Editing a minibinder against a DinB-like protein from Pedobacter

The target was a DinB-like domain-containing protein from Pedobacter, possibly represented here by just one domain. The binder was an 85-residue miniprotein.

Target sequence: MESKLDWGVIKELKQSIYGDAWHGPSILQQLQFVEPSFAFKYRFFPSHSIAEIVLHLVAWTEEVNSRLLGAVAKQPVLGDWPTVENSFPTLNTQPNLVWDKIKFDCQVSLSELVRVVEQLSPLDWVQPVQEELPVTQPMSKEELLYGFVQHQAYHSGQIGLLIKSFTI

Starting binder sequence: SEEELELRAIAAGLNFVEFAQKFPSPELLSSPELQRILEKVANLEPLTDEEAELFIDFAERRFGPKNPEHMKFLRSFNDVIKRKN

Predicted complex (target, then binder):
Amino acid sequence: MESKLDWGVIKELKQSIYGDAWHGPSILQQLQFVEPSFAFKYRFFPSHSIAEIVLHLVAWTEEVNSRLLGAVAKQPVLGDWPTVENSFPTLNTQPNLVWDKIKFDCQVSLSELVRVVEQLSPLDWVQPVQEELPVTQPMSKEELLYGFVQHQAYHSGQIGLLIKSFTI
Amino acid sequence: SEEELELRAIAAGLNFVEFAQKFPSPELLSSPELQRILEKVANLEPLTDEEAELFIDFAERRFGPKNPEHMKFLRSFNDVIKRKN
């Protein structure tokens, strides 16, 4: 039986997804407080709705997953900030189903990332991310995952403020 | 309502197929039969009883233990499609 090292970043990742995260509620816990009635709304200082922030997280979750599997680092296919319209070209008149789909995509992309992360060996974690152009000190896969966890915490903060803005 | 539950069952099928095709497993990549079944689900085509069994078994293996509520709606997908055709 292979002993799988419990890298600290793997624990941090799982906590950021499922809870209890150091900073507060995990991303999936937080999304349970979002109603379809305000998930697509823009607020005080918004360039993005909650739905757009979650689509952004999904896009980067998928890109990070690809990099961990050895793909060359690229911008996400739908761009850094996918819109609801670009993600769902035939806009549904049922916002509950669209919001459910966005939450589903978030949950399954994160679950897939955890599955991939748990299959990586200690030697995999020290390997560099493949860059499109040569770099002198490429980022390791471990460093990539730490960055991803920080990115989730950053956007969890934005989502938290938006939730409060619609519940006051 | 019955209509809301039916829509959720349809969505469960479509969402799973999108997931499975976005993150194809070795099992899916090696099985033209599963690939064809997933295409039928994506097109909202009814499955035979045998195809439905293969579909649900594949989904259970692929993500079922971590997604029990999704599997609940997915199990009713084919019955809903058959009733609408």

The site was mostly helical, centred on the target's Asn96 to Arg115, with Tyr18 and Glu62 nearby. It offered hydrophobic side chains (Leu97, Phe104, Val108) among charged ones (Asp100, Lys101, Lys103, Glu112, Arg115). All structures and binding effects described here came from a predictive model, not from experiments. Each trial was compared with the parent sequence, meaning the best design up to that point.

Trial 1 changed the binder's Phe16 to Leu. This first-helix phenylalanine only grazed the target's Phe104. The predicted effect was strongly negative, and the edit was dropped. No reliable binding pose emerged. So light a contact hardly explained this, although the ring may also have supported the binder's own fold.

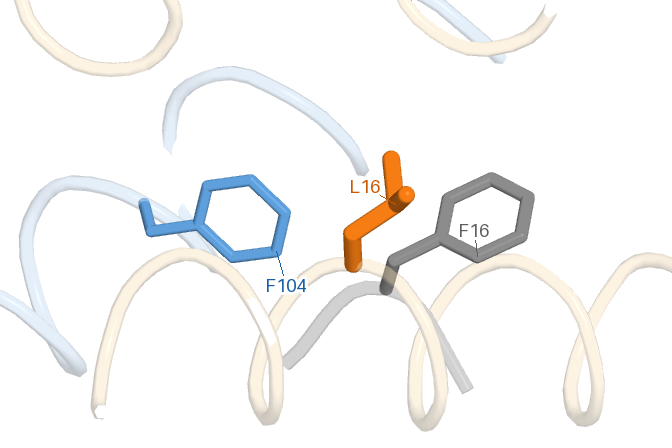
Phe16 to Leu beside the target's Phe104, with the old side chain in gray, the new one in orange and target residues in blue. Here and below, any dashes link polar atoms that lie close in one sampled model; only those that persist from model to model count as bonds in the text.

Trial 2 changed Phe63 to His in the binder's fourth helix, where the ring had rested on the target's Phe104 and Val108. The modelled interface improved, and His63 entered the parent sequence. The histidine only brushed the target's Gln107, but elsewhere the binder's Glu4 gained a hydrogen bond to Asn96, Lys66 met the target's Tyr18, and Asn67 packed against Gln107. A smaller residue may have let the surrounding surface settle closer.

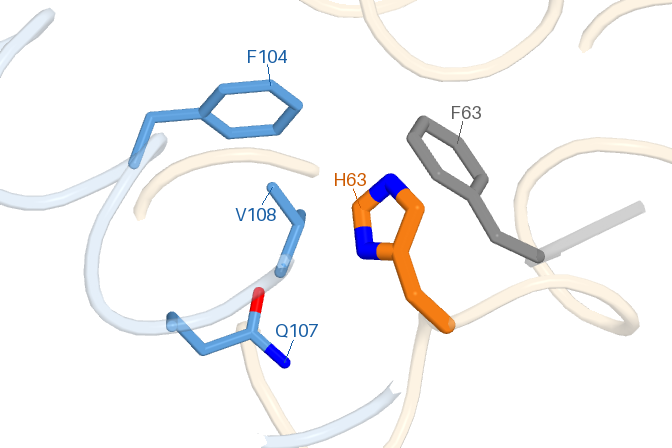
Phe63 to His, with the target's Phe104, Gln107 and Val108.

Trial 3 combined Glu4 to Phe, in the binder's first helix, with Asn67 to Ile, in a loop. Glu4 had hydrogen-bonded to the target's Asn96, and Asn67 had both packed against and hydrogen-bonded to Gln107. The pair was predicted to weaken binding and was discarded. Phe4 lay against Asn96 and Leu97, and Ile67 against Phe104 and Gln107. The added packing apparently did not repay the lost hydrogen bonds, though neither edit could be blamed individually.

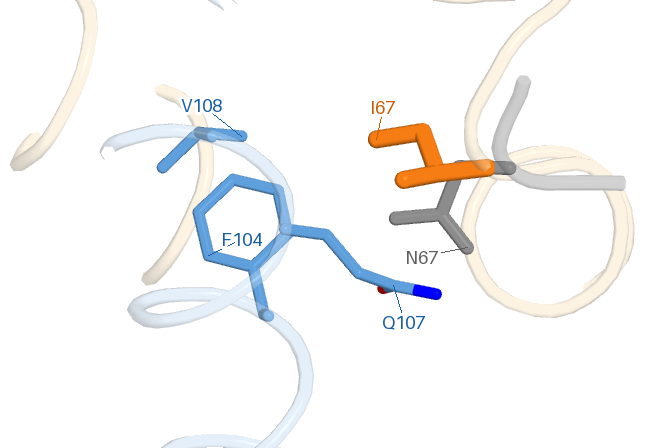
Asn67 to Ile, with the target's Phe104, Gln107 and Val108.

Trial 4 paired Phe16 to Met with Glu69 to Tyr. In this parent sequence Phe16 packed on the target's Phe104, while Glu69, in the binder's fifth helix, formed a salt bridge with Lys103 and sat near the like-charged Asp100. The edits were predicted to be highly deleterious, and neither was kept. The model could not place the binder confidently. Losing the aromatic contact, the salt bridge or both could have been responsible.

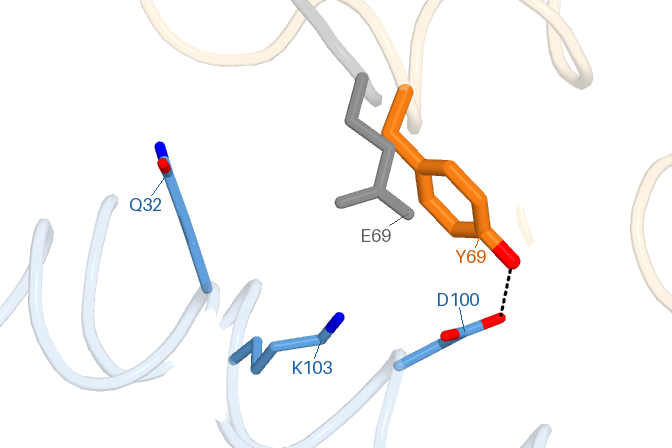
Glu69 to Tyr, with the target's Gln32, Asp100 and Lys103.

Trial 5 changed Phe19 to Tyr in the binder's first helix and Lys66 to Phe in its fourth. Phe19 had covered the target's Phe104, Val108 and Glu112, and Lys66 had leaned on the target's Tyr18. This variant was expected to enhance affinity and became the parent sequence. Tyr19 preserved the packing and added a hydrogen bond to Glu112, while Phe66 stayed on Tyr18. The binder's Arg62 also gained a backbone hydrogen bond with Arg115, and His63 reached Phe104. Tyrosine plausibly suited a spot where hydrophobic surface met charge, but the credit belonged to the pair.

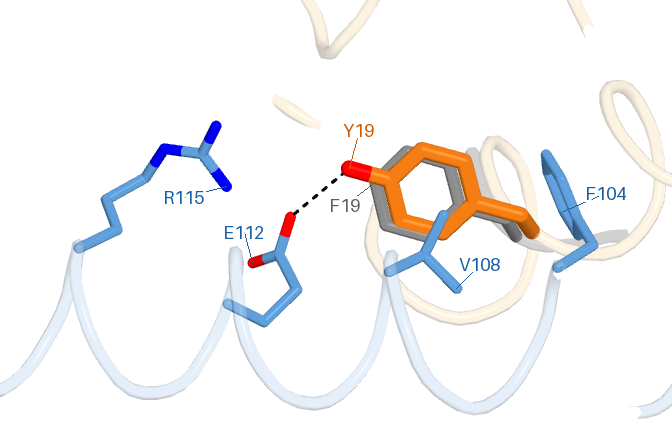
Phe19 to Tyr, with the target's Phe104, Val108, Glu112 and Arg115.

Trial 6 made two edits in the binder's first helix, Asn15 to Tyr and Glu18 to Gln. Asn15 had sat against the target's Lys101 and Phe104, and Glu18 had formed a salt bridge with Lys101. The modelled interface deteriorated sharply, so the parent sequence stood. Tyr15 extended its packing to Asp100 and hydrogen-bonded to the backbone of Leu97, but Gln18 scarcely reached Lys101, and the binder's Leu7 came off Leu97. The missing charge, displacement by the bulky ring, or both may have been the cost.

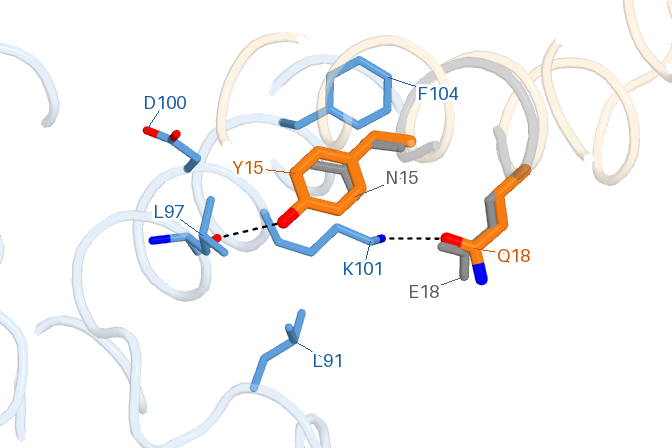
Asn15 to Tyr and Glu18 to Gln, with the target's Leu91, Leu97, Asp100, Lys101 and Phe104.

Trial 7 changed Leu7 to Ile, at a first-helix position that packed on the target's Leu97. It was expected to reduce affinity greatly and was set aside. Ile7 still touched Leu97, but the binder's Arg8 no longer did. Isoleucine branches closer to the backbone and favors helices less than leucine, which might have disturbed the fit, but the contacts did not account for so large an effect.

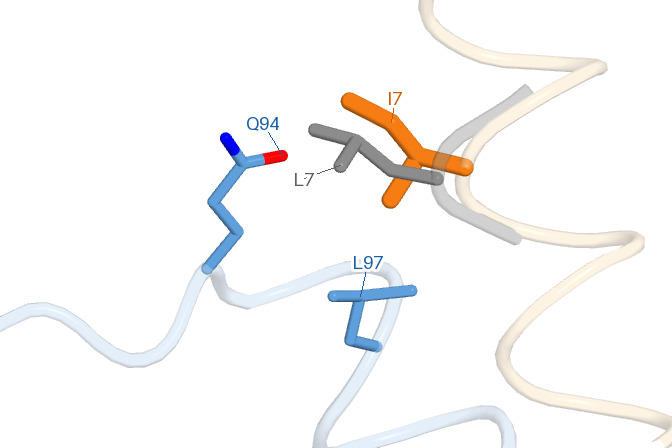
Leu7 to Ile, with the target's Gln94 and Leu97.

Trial 8 changed the neighbouring Arg8 to Tyr. The arginine had lain along the target's Leu97 and formed a salt bridge with Asp100. The predicted effect was negative, and Arg8 stayed. Tyr8 packed on Leu97 and Asp100 and hydrogen-bonded to Asn96, but could not pair charges with Asp100. The binder's Glu69 also lost its salt bridge to Lys103. Charge pairing seemed to be worth more here than the ring's contacts.

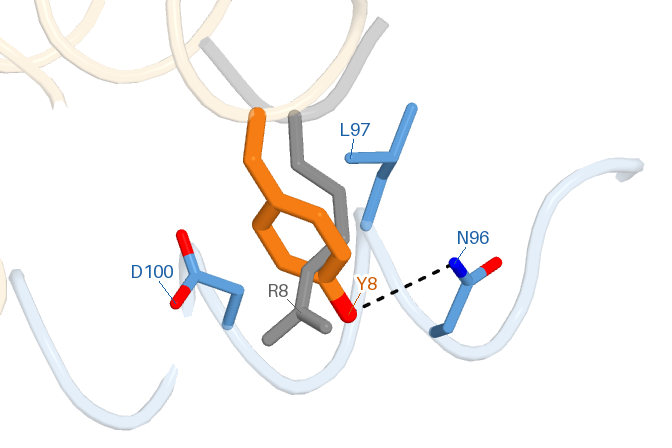
Arg8 to Tyr, with the target's Asn96, Leu97 and Asp100.

Trial 9 combined Arg8 to His with Phe66 to Tyr, replacing the binder's partner for Leu97 and Asp100 and its ring on the target's Tyr18. The combination was predicted to be deleterious and was not carried forward. His8 kept the Leu97 packing but offered Asp100 only a hydrogen bond, while Tyr66 remained on Tyr18. The binder's Leu7 left Leu97, and the bridge from Glu69 to Lys103 broke again. This echoed trial 8, although the second edit left the cause uncertain.

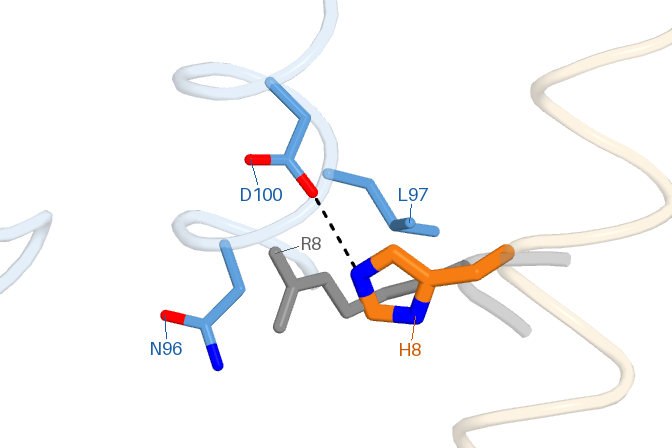
Arg8 to His, with the target's Asn96, Leu97 and Asp100.

Trial 10 changed the binder's Arg62 to Asn. This fourth-helix arginine had a salt bridge with the target's Glu112 and a backbone hydrogen bond with Arg115, whose positive charge lay close to its own. The edit was predicted to weaken binding severely and was rejected. No dependable pose remained. Short, neutral asparagine presumably could not replace the link to Glu112, which seemed to outweigh any repulsion from Arg115.

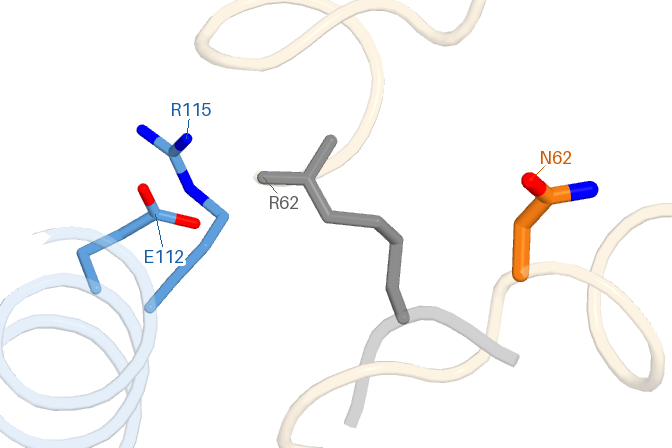
Arg62 to Asn, with the target's Glu112 and Arg115.

Trial 11 tested Phe16 to Met alone, with the binder's ring again starting against the target's Phe104. The modelled interface deteriorated greatly, and Phe16 was retained. Met16 made only a glancing contact with Phe104, though His63 gained packing on Gln107. With leucine also having fared badly, hydrophobicity alone appeared insufficient, and the ring's size or flat shape probably mattered.

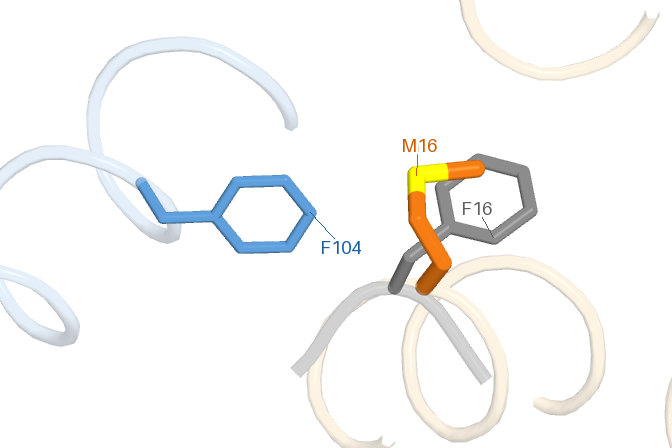
Phe16 to Met, with the target's Phe104.

Trial 12 changed His63 to Val and Phe66 to Asp in the binder's fourth helix. His63 had packed on the target's Phe104 and hydrogen-bonded to Gln107, and Phe66 had rested on the target's Tyr18. Together the edits were predicted to strengthen binding, and both joined the parent sequence. Val63 only skimmed Phe104, Gln107 and Val108, whereas Asp66 packed on both Tyr18 and Gln107. The binder's Phe23 also met the target's Glu62. As in trial 2, less bulk on this helix may have allowed better seating, though the two edits could not be separated.

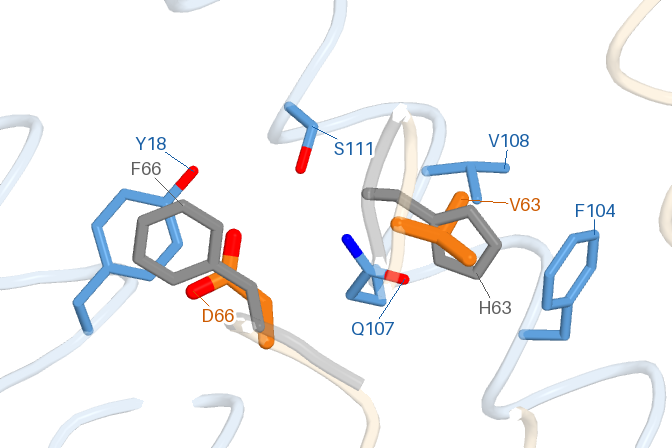
His63 to Val and Phe66 to Asp, with the target's Tyr18, Phe104, Gln107, Val108 and Ser111.

Trial 13 paired Asp66 to Asn with Asn67 to His. Both original binder residues touched the target's Gln107, and Asp66 also touched Tyr18. The variant was expected to reduce affinity and was dropped. Asn66 held on to Tyr18 but lost Gln107, while His67 packed on Gln107 and added a hydrogen bond to it. The contacts offered no clear explanation for the decline.

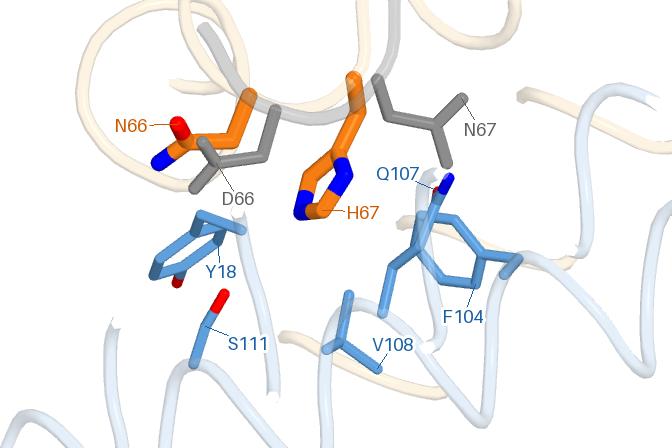
Asp66 to Asn and Asn67 to His, with the target's Tyr18, Phe104, Gln107, Val108 and Ser111.

Trial 14 changed the binder's Glu4 to Asp and Asn15 to Arg. By then Glu4 was only faintly in contact with the target's Asn96, while Asn15 still lay on Lys101 and Phe104. The predicted effect was strongly negative, leaving the parent sequence unchanged. Asp4 hydrogen-bonded to Asn96, and Arg15 packed on Asp100, Lys101 and Phe104. However, the binder's Phe16 lost Phe104, and Phe23 lost the target's Glu62. A long cation beside Lys101 may have pushed the first helix out of place.

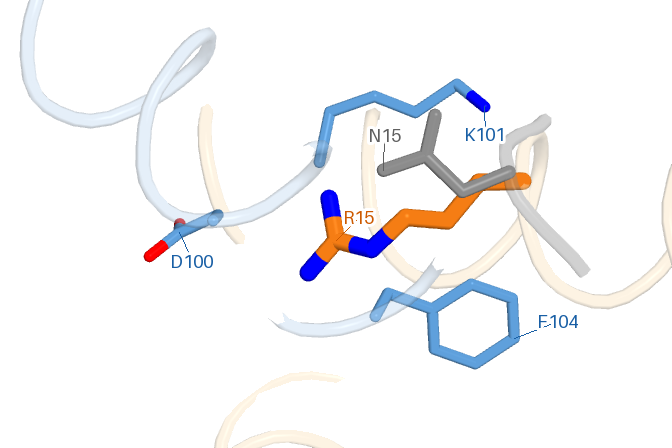
Asn15 to Arg, with the target's Asp100, Lys101 and Phe104.

Trial 15 combined Tyr19 to Leu with Asp66 to Arg. The binder's Tyr19 had packed on the target's Phe104, Val108 and Glu112 and hydrogen-bonded to Glu112 and Arg115, while Asp66 touched Tyr18 and Gln107. This was predicted to weaken binding greatly, and both edits were discarded. Leu19 kept only Phe104 and Val108, and Arg66 only Tyr18. The binder's Phe16 left Phe104, and Phe23 shifted from the target's Glu62 to Val108. Losing tyrosine's reach and hydroxyl was a likely cost, though Arg66 may have contributed.

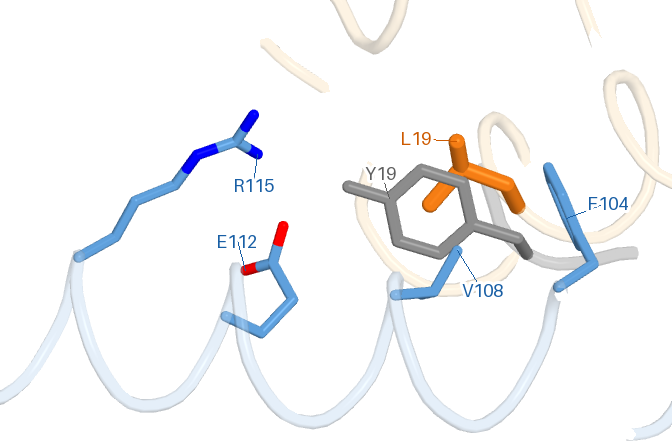
Tyr19 to Leu, with the target's Phe104, Val108, Glu112 and Arg115.

Trial 16 paired Glu4 to Asp with Asp66 to Tyr. The binder's Glu4 had grazed the target's Asn96, and Asp66 had packed on Tyr18 and Gln107. The pair was predicted to be about neutral, so the parent sequence was kept. Asp4 again hydrogen-bonded to Asn96, and Tyr66 retained both packing partners. Unless the effects cancelled, both positions had some latitude, which made Arg15 the likelier cause of the decline in trial 14.

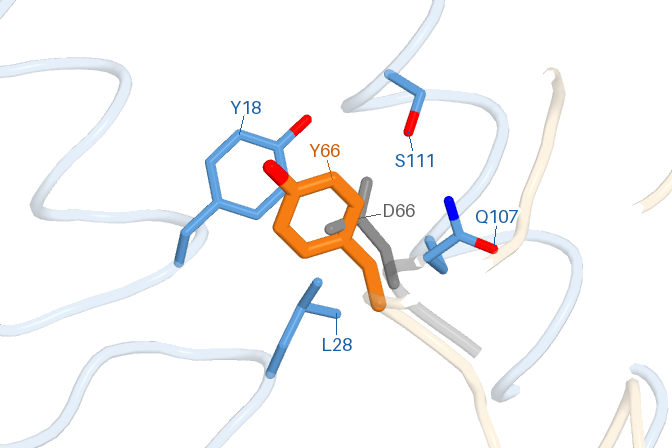
Asp66 to Tyr, with the target's Tyr18, Leu28, Gln107 and Ser111.

Trial 17 changed the binder's Asn15 to Lys and Asp66 to Gln. The former had packed on the target's Lys101 and Phe104, the latter on Tyr18 and Gln107. The edits were expected to reduce affinity sharply and were not adopted. The model found no trustworthy pose. Crowding and repulsion near Lys101 would fit the result with arginine, but Gln66 could not be excluded.

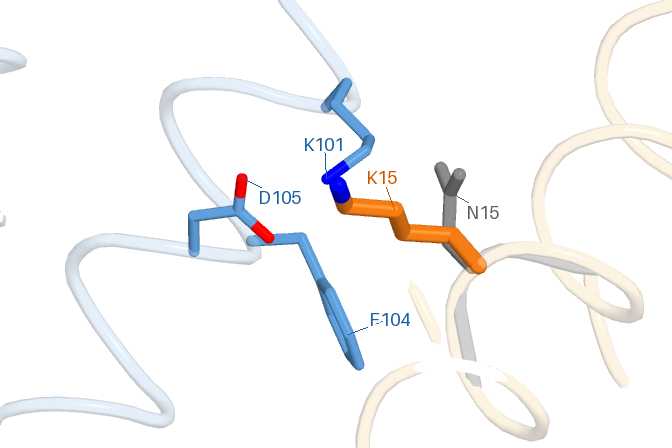
Asn15 to Lys, with the variant laid onto the earlier design's pose beside the target's Lys101, Phe104 and Asp105.

The best design overall came from trial 12 and differed from the start by Phe19 to Tyr, Phe63 to Val and Lys66 to Asp. It was predicted to bind much more strongly than the starting design, with a confidently modelled interface.

Final binder sequence: SEEELELRAIAAGLNFVEYAQKFPSPELLSSPELQRILEKVANLEPLTDEEAELFIDFAERRVGPDNPEHMKFLRSFNDVIKRKN

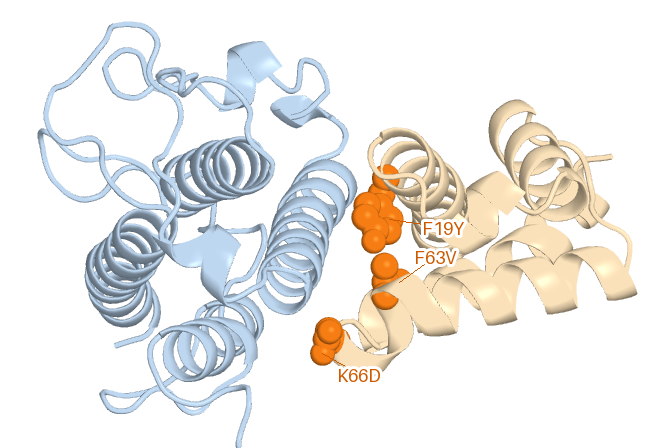
The final complex, with the target in pale blue, the binder in pale orange and side chains that differ from the start as orange spheres.

For this target, the predictions favored a first helix with aromatic residues over the hydrophobic centre: binder Phe16 on the target's Phe104, and Tyr19 spanning Phe104 and Val108 with its hydroxyl toward Glu112 and Arg115. They also favored leucine at binder position 7, against Leu97, and compact, neutral Asn15 beside Lys101. Around this centre they favored complementary charges, with the binder's Arg8 facing Asp100 and Arg62 facing Glu112. The bridges from binder Glu18 to Lys101 and Glu69 to Lys103 also looked worth keeping, though neither was edited alone.

On the binder's fourth helix, the predictions favored something smaller than phenylalanine at position 63, followed by Asn67 in the loop against the target's Gln107. Position 66 appeared more flexible, with aspartate or tyrosine able to touch both the target's Tyr18 and Gln107. They argued against aliphatic replacements at position 16, isoleucine at 7 and removing either arginine. On the evidence of paired edits only, they also disfavored leucine at 19 and bulky or positive residues at 15.